Biochemist: The target is a pyocin knob domain-containing protein from Phocaeicola vulgatus: MIQILLGELMKFFPIKGGINPGTDLNTIGGAGIYNLSGEYTNAPFSQSWGNLIVLSDGSKTQIVTEYTGSTFSIFIRGDNSRKWYKVNLTKDI

The starting nanobody, numbered sequentially, is: QVKLEESGGGLVQAGRSLRLSCAASEHFSSFLAMGWFRQAPGKERESVAVILIDNDETSYADSVKGRFTISRDNAKKTLYLQMNSLKPEDTAVYYCAANSKSNIFRPSWGQGTQVTVSS

Predicted starting complex, target first:
């Protein structure tokens, strides 16, 4: 049952796998979830691990999560400036 | 659950070398990436070196380029970090990490191994 549900999700929002370090995140336009492991051009962090989420094919909207094991951060961009905005997180239960 | 176990840390004089090892509980074909992070006292944990498993592409922090080399032995399920020309600023707890192909959202972490570089 869970495998069937995941298969249906991947039809609309695929898991795309890893992106080679050095790739320019401005060039990533395919909808889906990508793994980030290393250093990337036009990324909101210098060298780290996380995920890139592209909401729809050709969308300028990108979300990056960063996880270091000691911190968790979220960055969003979507306007023509291509500037990253860090999301201020408030812990809630 | 993936288990990662680091070894090879210790006290070393500046200019000398160390090799860290990380034994994994699974074959590397289960991973997208493996790598090393480090955390110095009072600092945030930072990525040091990463290797993509499917194509062996590597990435290094600027502070270690030319001095550190990441490598692996698939048969031994072991990841290595060769650390040459060590400096006091390399002093940190070093962590092995792996991103599984089955869960790209949450890396597995080792317990860490201390590296202390004296001048």
């Amino acid at each position: 049952m869970i495998q069937i549900l995941l298969g249906e999700l991947m039809k609309f929002f695929p898991i795309k796998g890893g992106i080679n370090p050095g790739t320019d995140l401005n060039t990533i336009g395919g909808a889906g979830i990508y793994n980030l492991s290393g250093e990337y051009t036009n990324a909101p962090f210098s060298q780290s691990w996380g995920n890139l989420i592209v909401l729809s094919d050709g969308s300028k909207t990108q979300i990056v999560t960063e996880y270091t094991g000691s911190t968790f951060s979220i960055f969003i961009r979507g306007d023509n400036s291509r500037k990253w905005y860090k999301v201020n997180l408030t812990k809630d239960i | 659950q993936v288990k990662l176990e680091e070894s090879g840390g210790g006290l070393v004089q500046a200019g000398r070398s160390l090799r860290l090892s990380c034994a994994a509980s699974e074959h590397f074909s289960s991973f997208l990436a493996m790598g090393w992070f480090r955390q110095a006292p009072g600092k945030e944990r930072e990525s040091v070196a990463v290797i993509l498993i499917d194509n062996d592409e590597t990435s290094y922090a600027d502070s270690v380029k030319g001095r550190f080399t990441i490598s692996r032995d698939n048969a031994k399920k072991t990841l290595y970090l060769q650390m040459n020309s060590l400096k006091p600023e390399d002093t940190a707890v070093y962590y092995c990490a792996a991103n599984s192909k089955s869960n790209i959202f949450r890396p597995s972490w080792g317990q860490g191994t201390q590296v202390t570089v004296s001048s």

Structural biologist: All structures and binding effects here are model predictions, so experiments might show something different.

Biochemist: What does Gly35Leu do? This CDR1 glycine only grazes the target's Trp49.

Structural biologist: The predicted effect is strongly negative. No reliable binding pose emerges, perhaps because there is little room for a side chain beside Trp49.

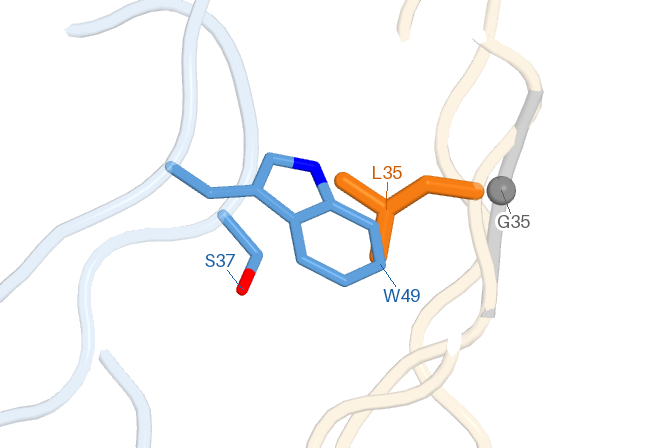
Gly35Leu laid onto the earlier pose near target Ser37 and Trp49, with the old side chain gray, the new one orange and target residues blue. The close-ups each come from a single predicted structure, whose polar contacts are dashed; some don't hold up in repeat predictions, and the text doesn't count them.

Biochemist: And Asn99Leu with Pro107Val, in CDR3? Asn99 hydrogen-bonds to the target's Ser37, both lie against its Trp49, and Pro107 also meets its Tyr67.

Structural biologist: This mutant scores far below the starting design. Its placement is uncertain, and neither substitution can be singled out.

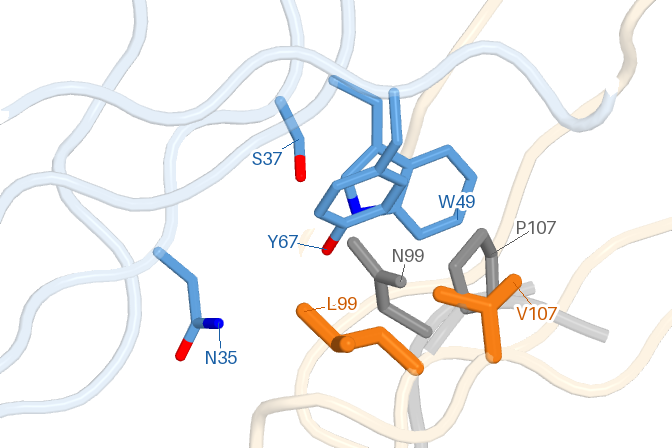
Asn99Leu and Pro107Val with target Ser37, Trp49 and Tyr67.

Biochemist: What about Pro107Tyr with Phe105Leu? Phe105, also in CDR3, rests on the target's Ile33.

Structural biologist: It underperforms in silico. Tyr107 keeps the proline's partners and hydrogen-bonds to the target's Asn51 and Gly50 backbone, while Leu105 shifts to Asn51. Losing Ile33 and Asn99's bond to Ser37 may outweigh those gains.

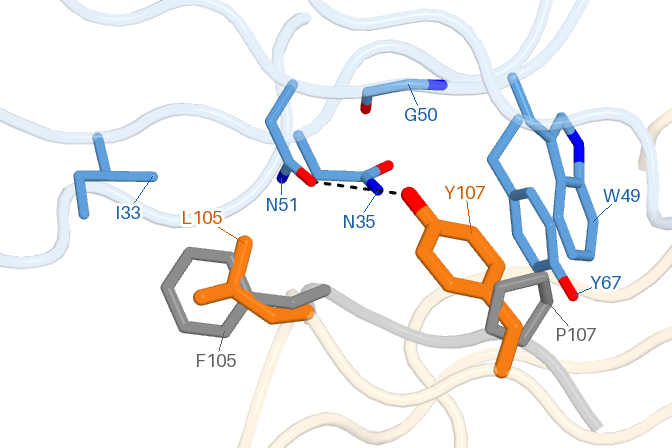
Phe105Leu and Pro107Tyr with target Ile33, Trp49, Gly50, Asn51 and Tyr67.

Biochemist: Suppose Phe105Leu comes with Pro107Gly, changing the same contacts with Ile33, Trp49 and Tyr67?

Structural biologist: That is expected to be a much weaker binder, with no dependable pose. Glycine probably loosens the loop and removes the packing that proline or tyrosine supplies.

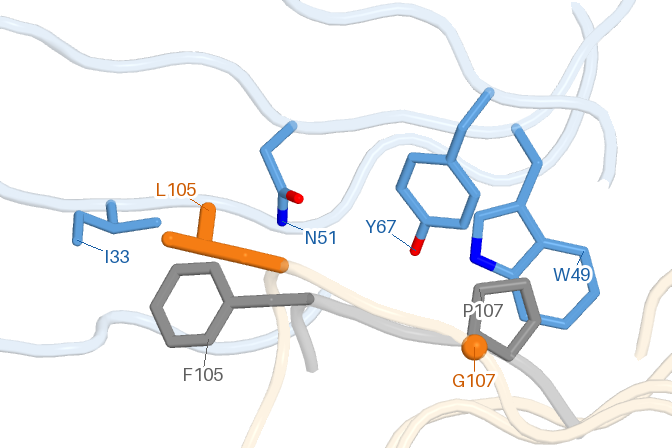
Phe105Leu and Pro107Gly with target Ile33, Trp49 and Tyr67.

Biochemist: How do Val50Ile and Leu52Gln fare in CDR2? Val50 touches the target's Ser37 and Trp49, and Leu52 its Asn20 and Pro21.

Structural biologist: The pair is computed to be favorable and becomes the incumbent. Ile50 meets the target's Ser37, Gly38 and Ser48, while Gln52 keeps Pro21 and hydrogen-bonds to the Ser37 backbone. Either the fuller packing or the polar contact could be responsible.

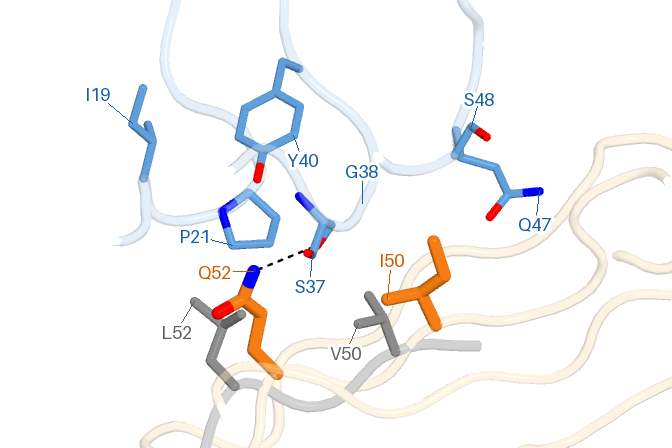
Val50Ile and Leu52Gln with target Pro21, Ser37, Gly38 and Ser48.

Biochemist: And Glu57Ile? That CDR2 glutamate hardly reaches the target's Pro21.

Structural biologist: It outperforms the incumbent in silico and is carried forward. Ile57 settles against Pro21, whose nonpolar ring likely prefers hydrocarbon to a carboxylate. The binder's Gln52 also gains hydrogen bonds to the target's Tyr40 and Ile19 backbone.

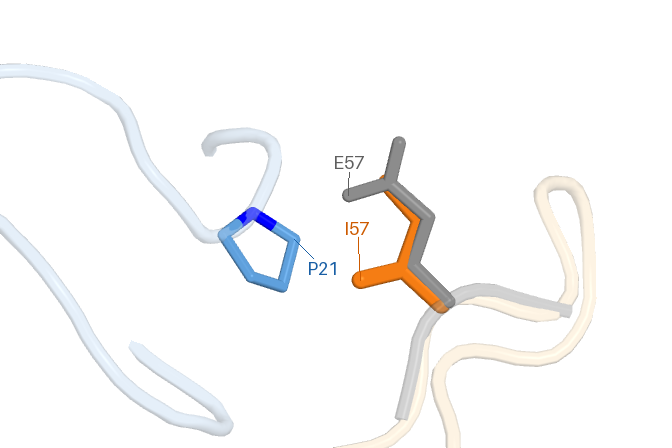
Glu57Ile with target Pro21.

Biochemist: What of Ser59Pro with Phe105Leu? Ser59, in CDR2, touches the target's Gly38 and hydrogen-bonds to its Glu39 backbone. Phe105 now covers its Ile15 and Ile33.

Structural biologist: The predicted effect is large and negative. Pro59 touches Gly38 and Glu39 without that bond, Leu105 makes only glancing contacts, and the binder's Lys65 loses its salt bridge to Glu39. Both substitutions may contribute.

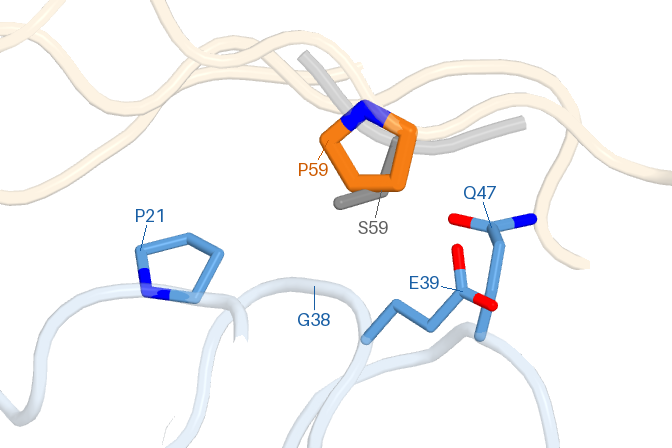
Ser59Pro with target Gly38 and Glu39.

Biochemist: And Gly35Ala, at the edge of Trp49, with Ser59Tyr, where the serine bonds to Glu39?

Structural biologist: They score far below the incumbent. Ala35 reaches Trp49 and Tyr59 spreads over the target's Ser37, Gly38, Glu39 and Gln47. But the binder's framework Glu44 and Arg45 lose their bonds to the target's Ser70, suggesting that the added bulk displaces the nanobody.

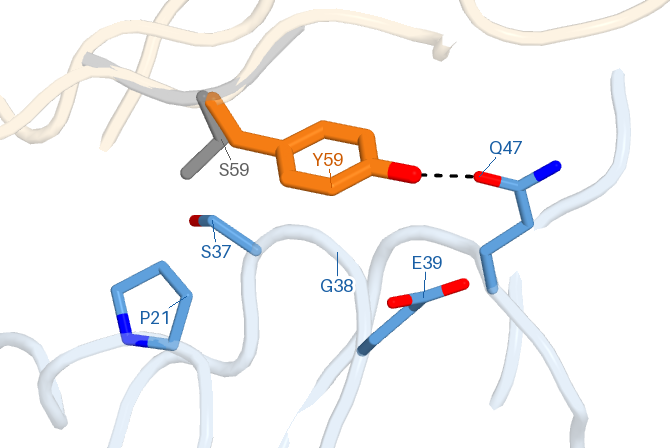
Ser59Tyr with target Ser37, Gly38, Glu39 and Gln47, the old binder laid onto the new pose.

Biochemist: What does Ser59Ile do alone, at that contact with Gly38 and Glu39?

Structural biologist: It is computed to be highly unfavorable. Ile59 touches the target's Pro21, Gly38, Glu39 and Gln47 but forms no hydrogen bond, and the binder's Phe37 slips off the target's Thr68. The site seems to suit something small and polar.

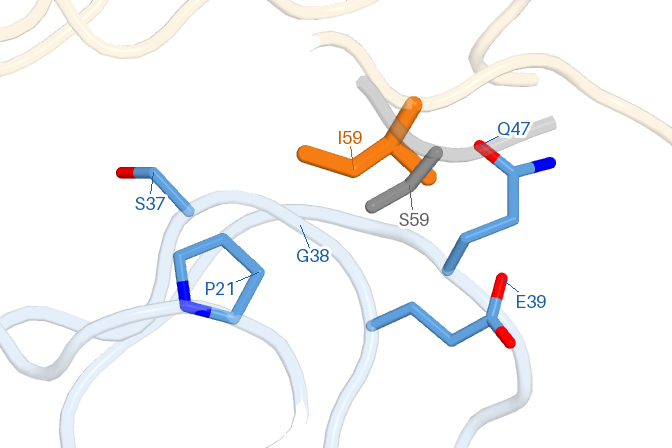
Ser59Ile with target Pro21, Gly38, Glu39 and Gln47.

Biochemist: How about Gln52Met with Ile57Tyr? Both positions flank the target's Pro21, and Gln52 bonds to its Ile19, Ser37 and Tyr40.

Structural biologist: This mutant is expected to bind more weakly. Both new residues still touch Pro21, but the glutamine's hydrogen bonds vanish, as does Ser59's to Glu39. The cost could come from those losses or from tyrosine's bulk.

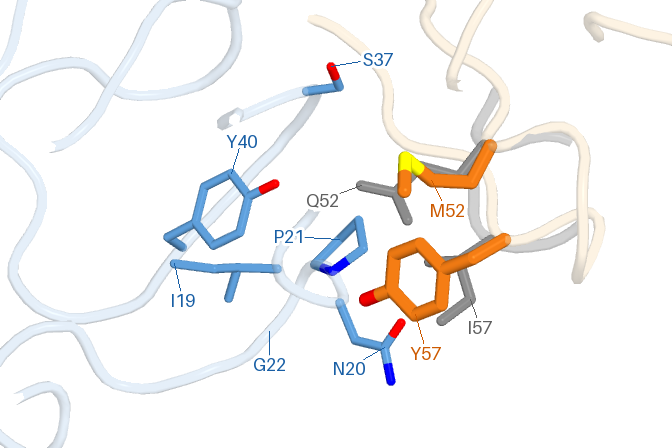
Gln52Met and Ile57Tyr with target Ile19, Pro21, Ser37 and Tyr40.

Biochemist: And Ser59Tyr, beside Gly38 and Glu39, with Ala98Glu? Ala98, in CDR3, just brushes the target's Trp49.

Structural biologist: It underperforms heavily in silico. Tyr59 keeps the Glu39 backbone bond, so that bond alone is not enough, and Glu98 remains marginal. The binder's Ser47 loses contacts with the target's Gln47, which may again reflect crowding at 59.

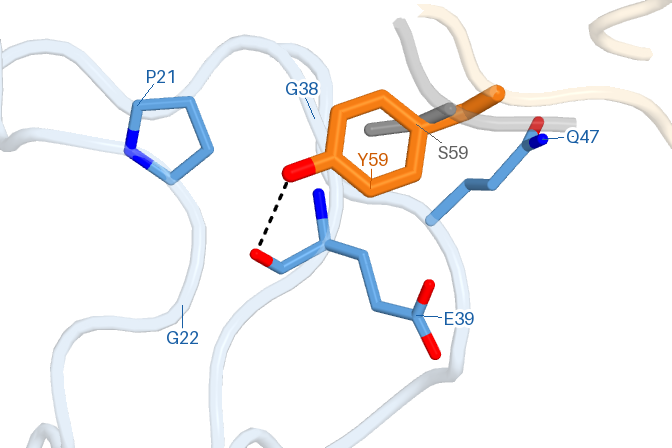
Ser59Tyr with target Pro21, Gly38, Glu39 and Gln47.

Biochemist: What about Gln52Leu with Asn99Arg? Both original residues hydrogen-bond to the target's Ser37, and they touch its Pro21 and Trp49 respectively.

Structural biologist: The predicted effect is about neutral, so the incumbent stays. Leu52 lies against Pro21 and Ser37. Arg99 keeps Trp49 and bonds to the target's Leu36 and Gly50 backbones, possibly offsetting the lost bonds.

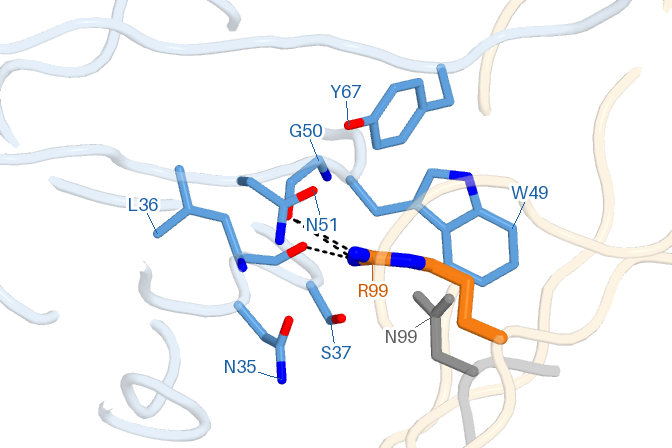
Asn99Arg with target Leu36, Ser37, Trp49 and Gly50.

Biochemist: And Ala97Ser with Ala98Leu, in CDR3? Ala97 sits against the target's Trp49, which Ala98 only skims.

Structural biologist: The mutant scores above the incumbent and replaces it. Ser97 keeps the packing and adds a hydrogen bond to Trp49, while Leu98 stays peripheral. That bond is a plausible reason, though neither substitution is isolated. The gain comes despite Gln52 losing its bonds to the target's backbone.

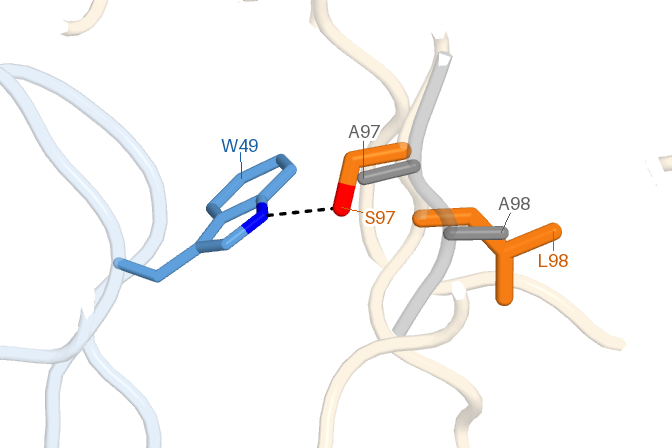
Ala97Ser and Ala98Leu with target Trp49.

Biochemist: What does Leu32Val do? This CDR1 leucine now contacts the target's Gly18 and Asn35.

Structural biologist: It is computed to be unfavorable. Valine seems too short, scarcely reaching the target's Asn35 and Ser37, and the binder's Ile104 loses contact with the target's Ile33 and Tyr34.

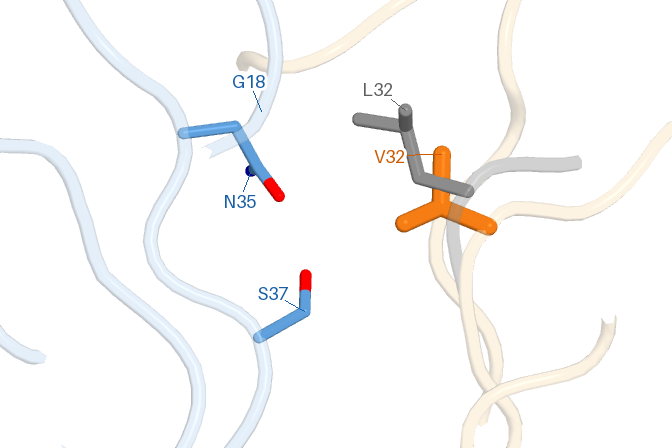
Leu32Val with target Gly18, Asn35 and Ser37.

Biochemist: And Ile57Asp, where the isoleucine leans on the target's Pro21?

Structural biologist: The predicted effect is negative. Asp57 makes no lasting contact. As with the original glutamate, an acid appears poorly matched to that ring.

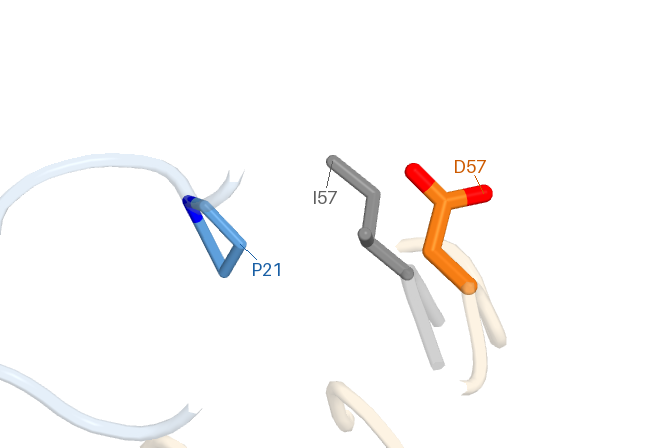
Ile57Asp with target Pro21.

Biochemist: How does Asn99Ser with Phe105Trp fare? Asn99 engages the target's Ser37 and Trp49, and Phe105 its Ile15 and Ile33.

Structural biologist: It underperforms the incumbent in silico. All those partners remain, and Ser99 adds a bond to the target's Asn35. The binder's Ile104 loses the target's Tyr34, but the contacts offer no clear explanation.

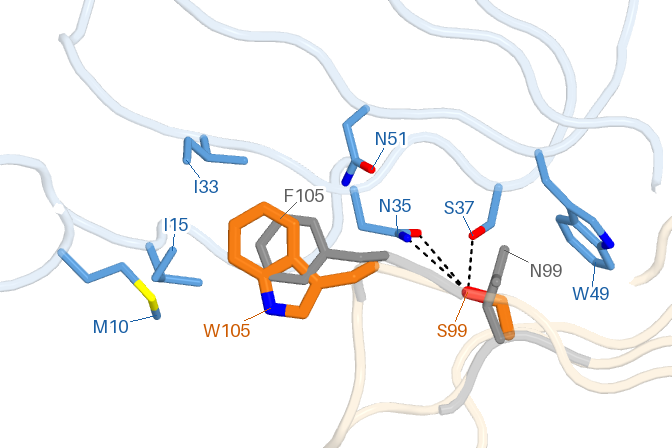
Asn99Ser and Phe105Trp with target Ile15, Ile33, Asn35, Ser37 and Trp49.

Biochemist: And Leu32Gln with Asn99Met? Leu32 touches the target's Gly18 and Asn35, and Asn99 its Ser37 and Trp49.

Structural biologist: The mutant scores level with the incumbent, which stays. Gln32 makes only faint contact, while Met99 gives up the Ser37 bond and lies along the target's Trp49 and Tyr67. That packing may compensate.

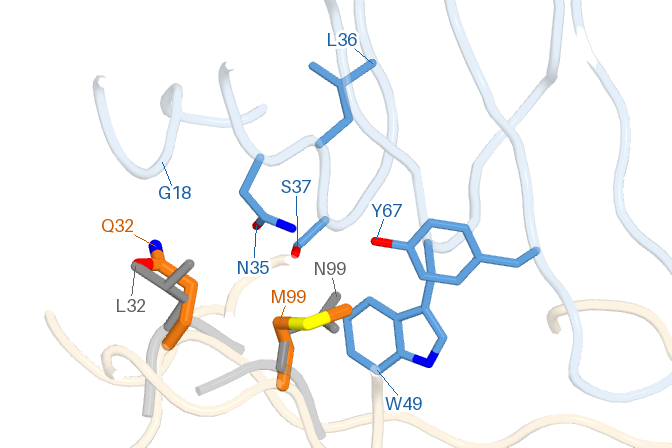
Leu32Gln and Asn99Met with target Gly18, Asn35, Ser37, Trp49 and Tyr67.

Biochemist: Which design is best overall?

Structural biologist: The one carrying Val50Ile, Leu52Gln, Glu57Ile, Ala97Ser and Ala98Leu. It has a confidently modelled interface and is expected to be a much stronger binder than the starting nanobody. Its sequence is: QVKLEESGGGLVQAGRSLRLSCAASEHFSSFLAMGWFRQAPGKERESVAIIQIDNDITSYADSVKGRFTISRDNAKKTLYLQMNSLKPEDTAVYYCSLNSKSNIFRPSWGQGTQVTVSS

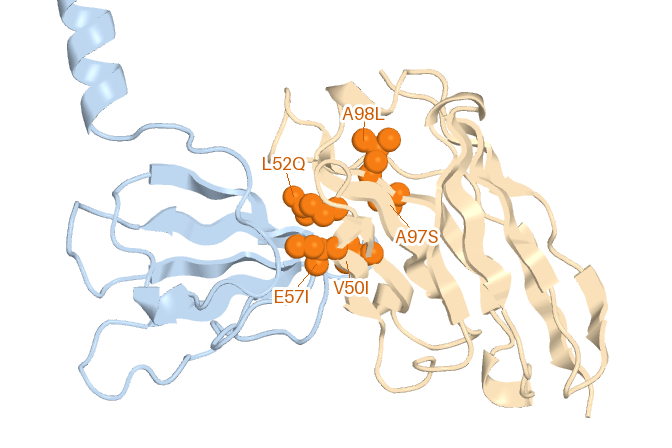
The final complex, with the target pale blue, the binder pale orange and side chains that differ from the start as orange spheres.

Biochemist: So what does this target want from a binder?

Structural biologist: The predictions favor a close fit around the target's Trp49, supplied by the binder's Ala33, Phe37, Ile50, Ser97, Asn99, Pro107 and Trp109, with Gly35 left small. Position 99 can accept arginine or methionine, at least alongside other substitutions.

They also favor nonpolar Ile57 against the target's Pro21, with Gln52 beside it, and small, polar Ser59 near its Glu39 and Gln47. The binder's Leu32 supplies the reach to the target's Gly18 and Asn35, and Ile104 and Phe105 cover its Ile15 and Ile33. Framework Glu44, Arg45 and Ser47, never varied, hydrogen-bond to the target's Ser70, Thr68 and Gln47.

The predictions argue against bulk at binder positions 35 and 59, acids at 57 and valine at 32. Every mutant replacing Phe105 or Pro107 also scores lower, though always with another substitution present. Extra contacts at one position are not enough when the surrounding interface gives way.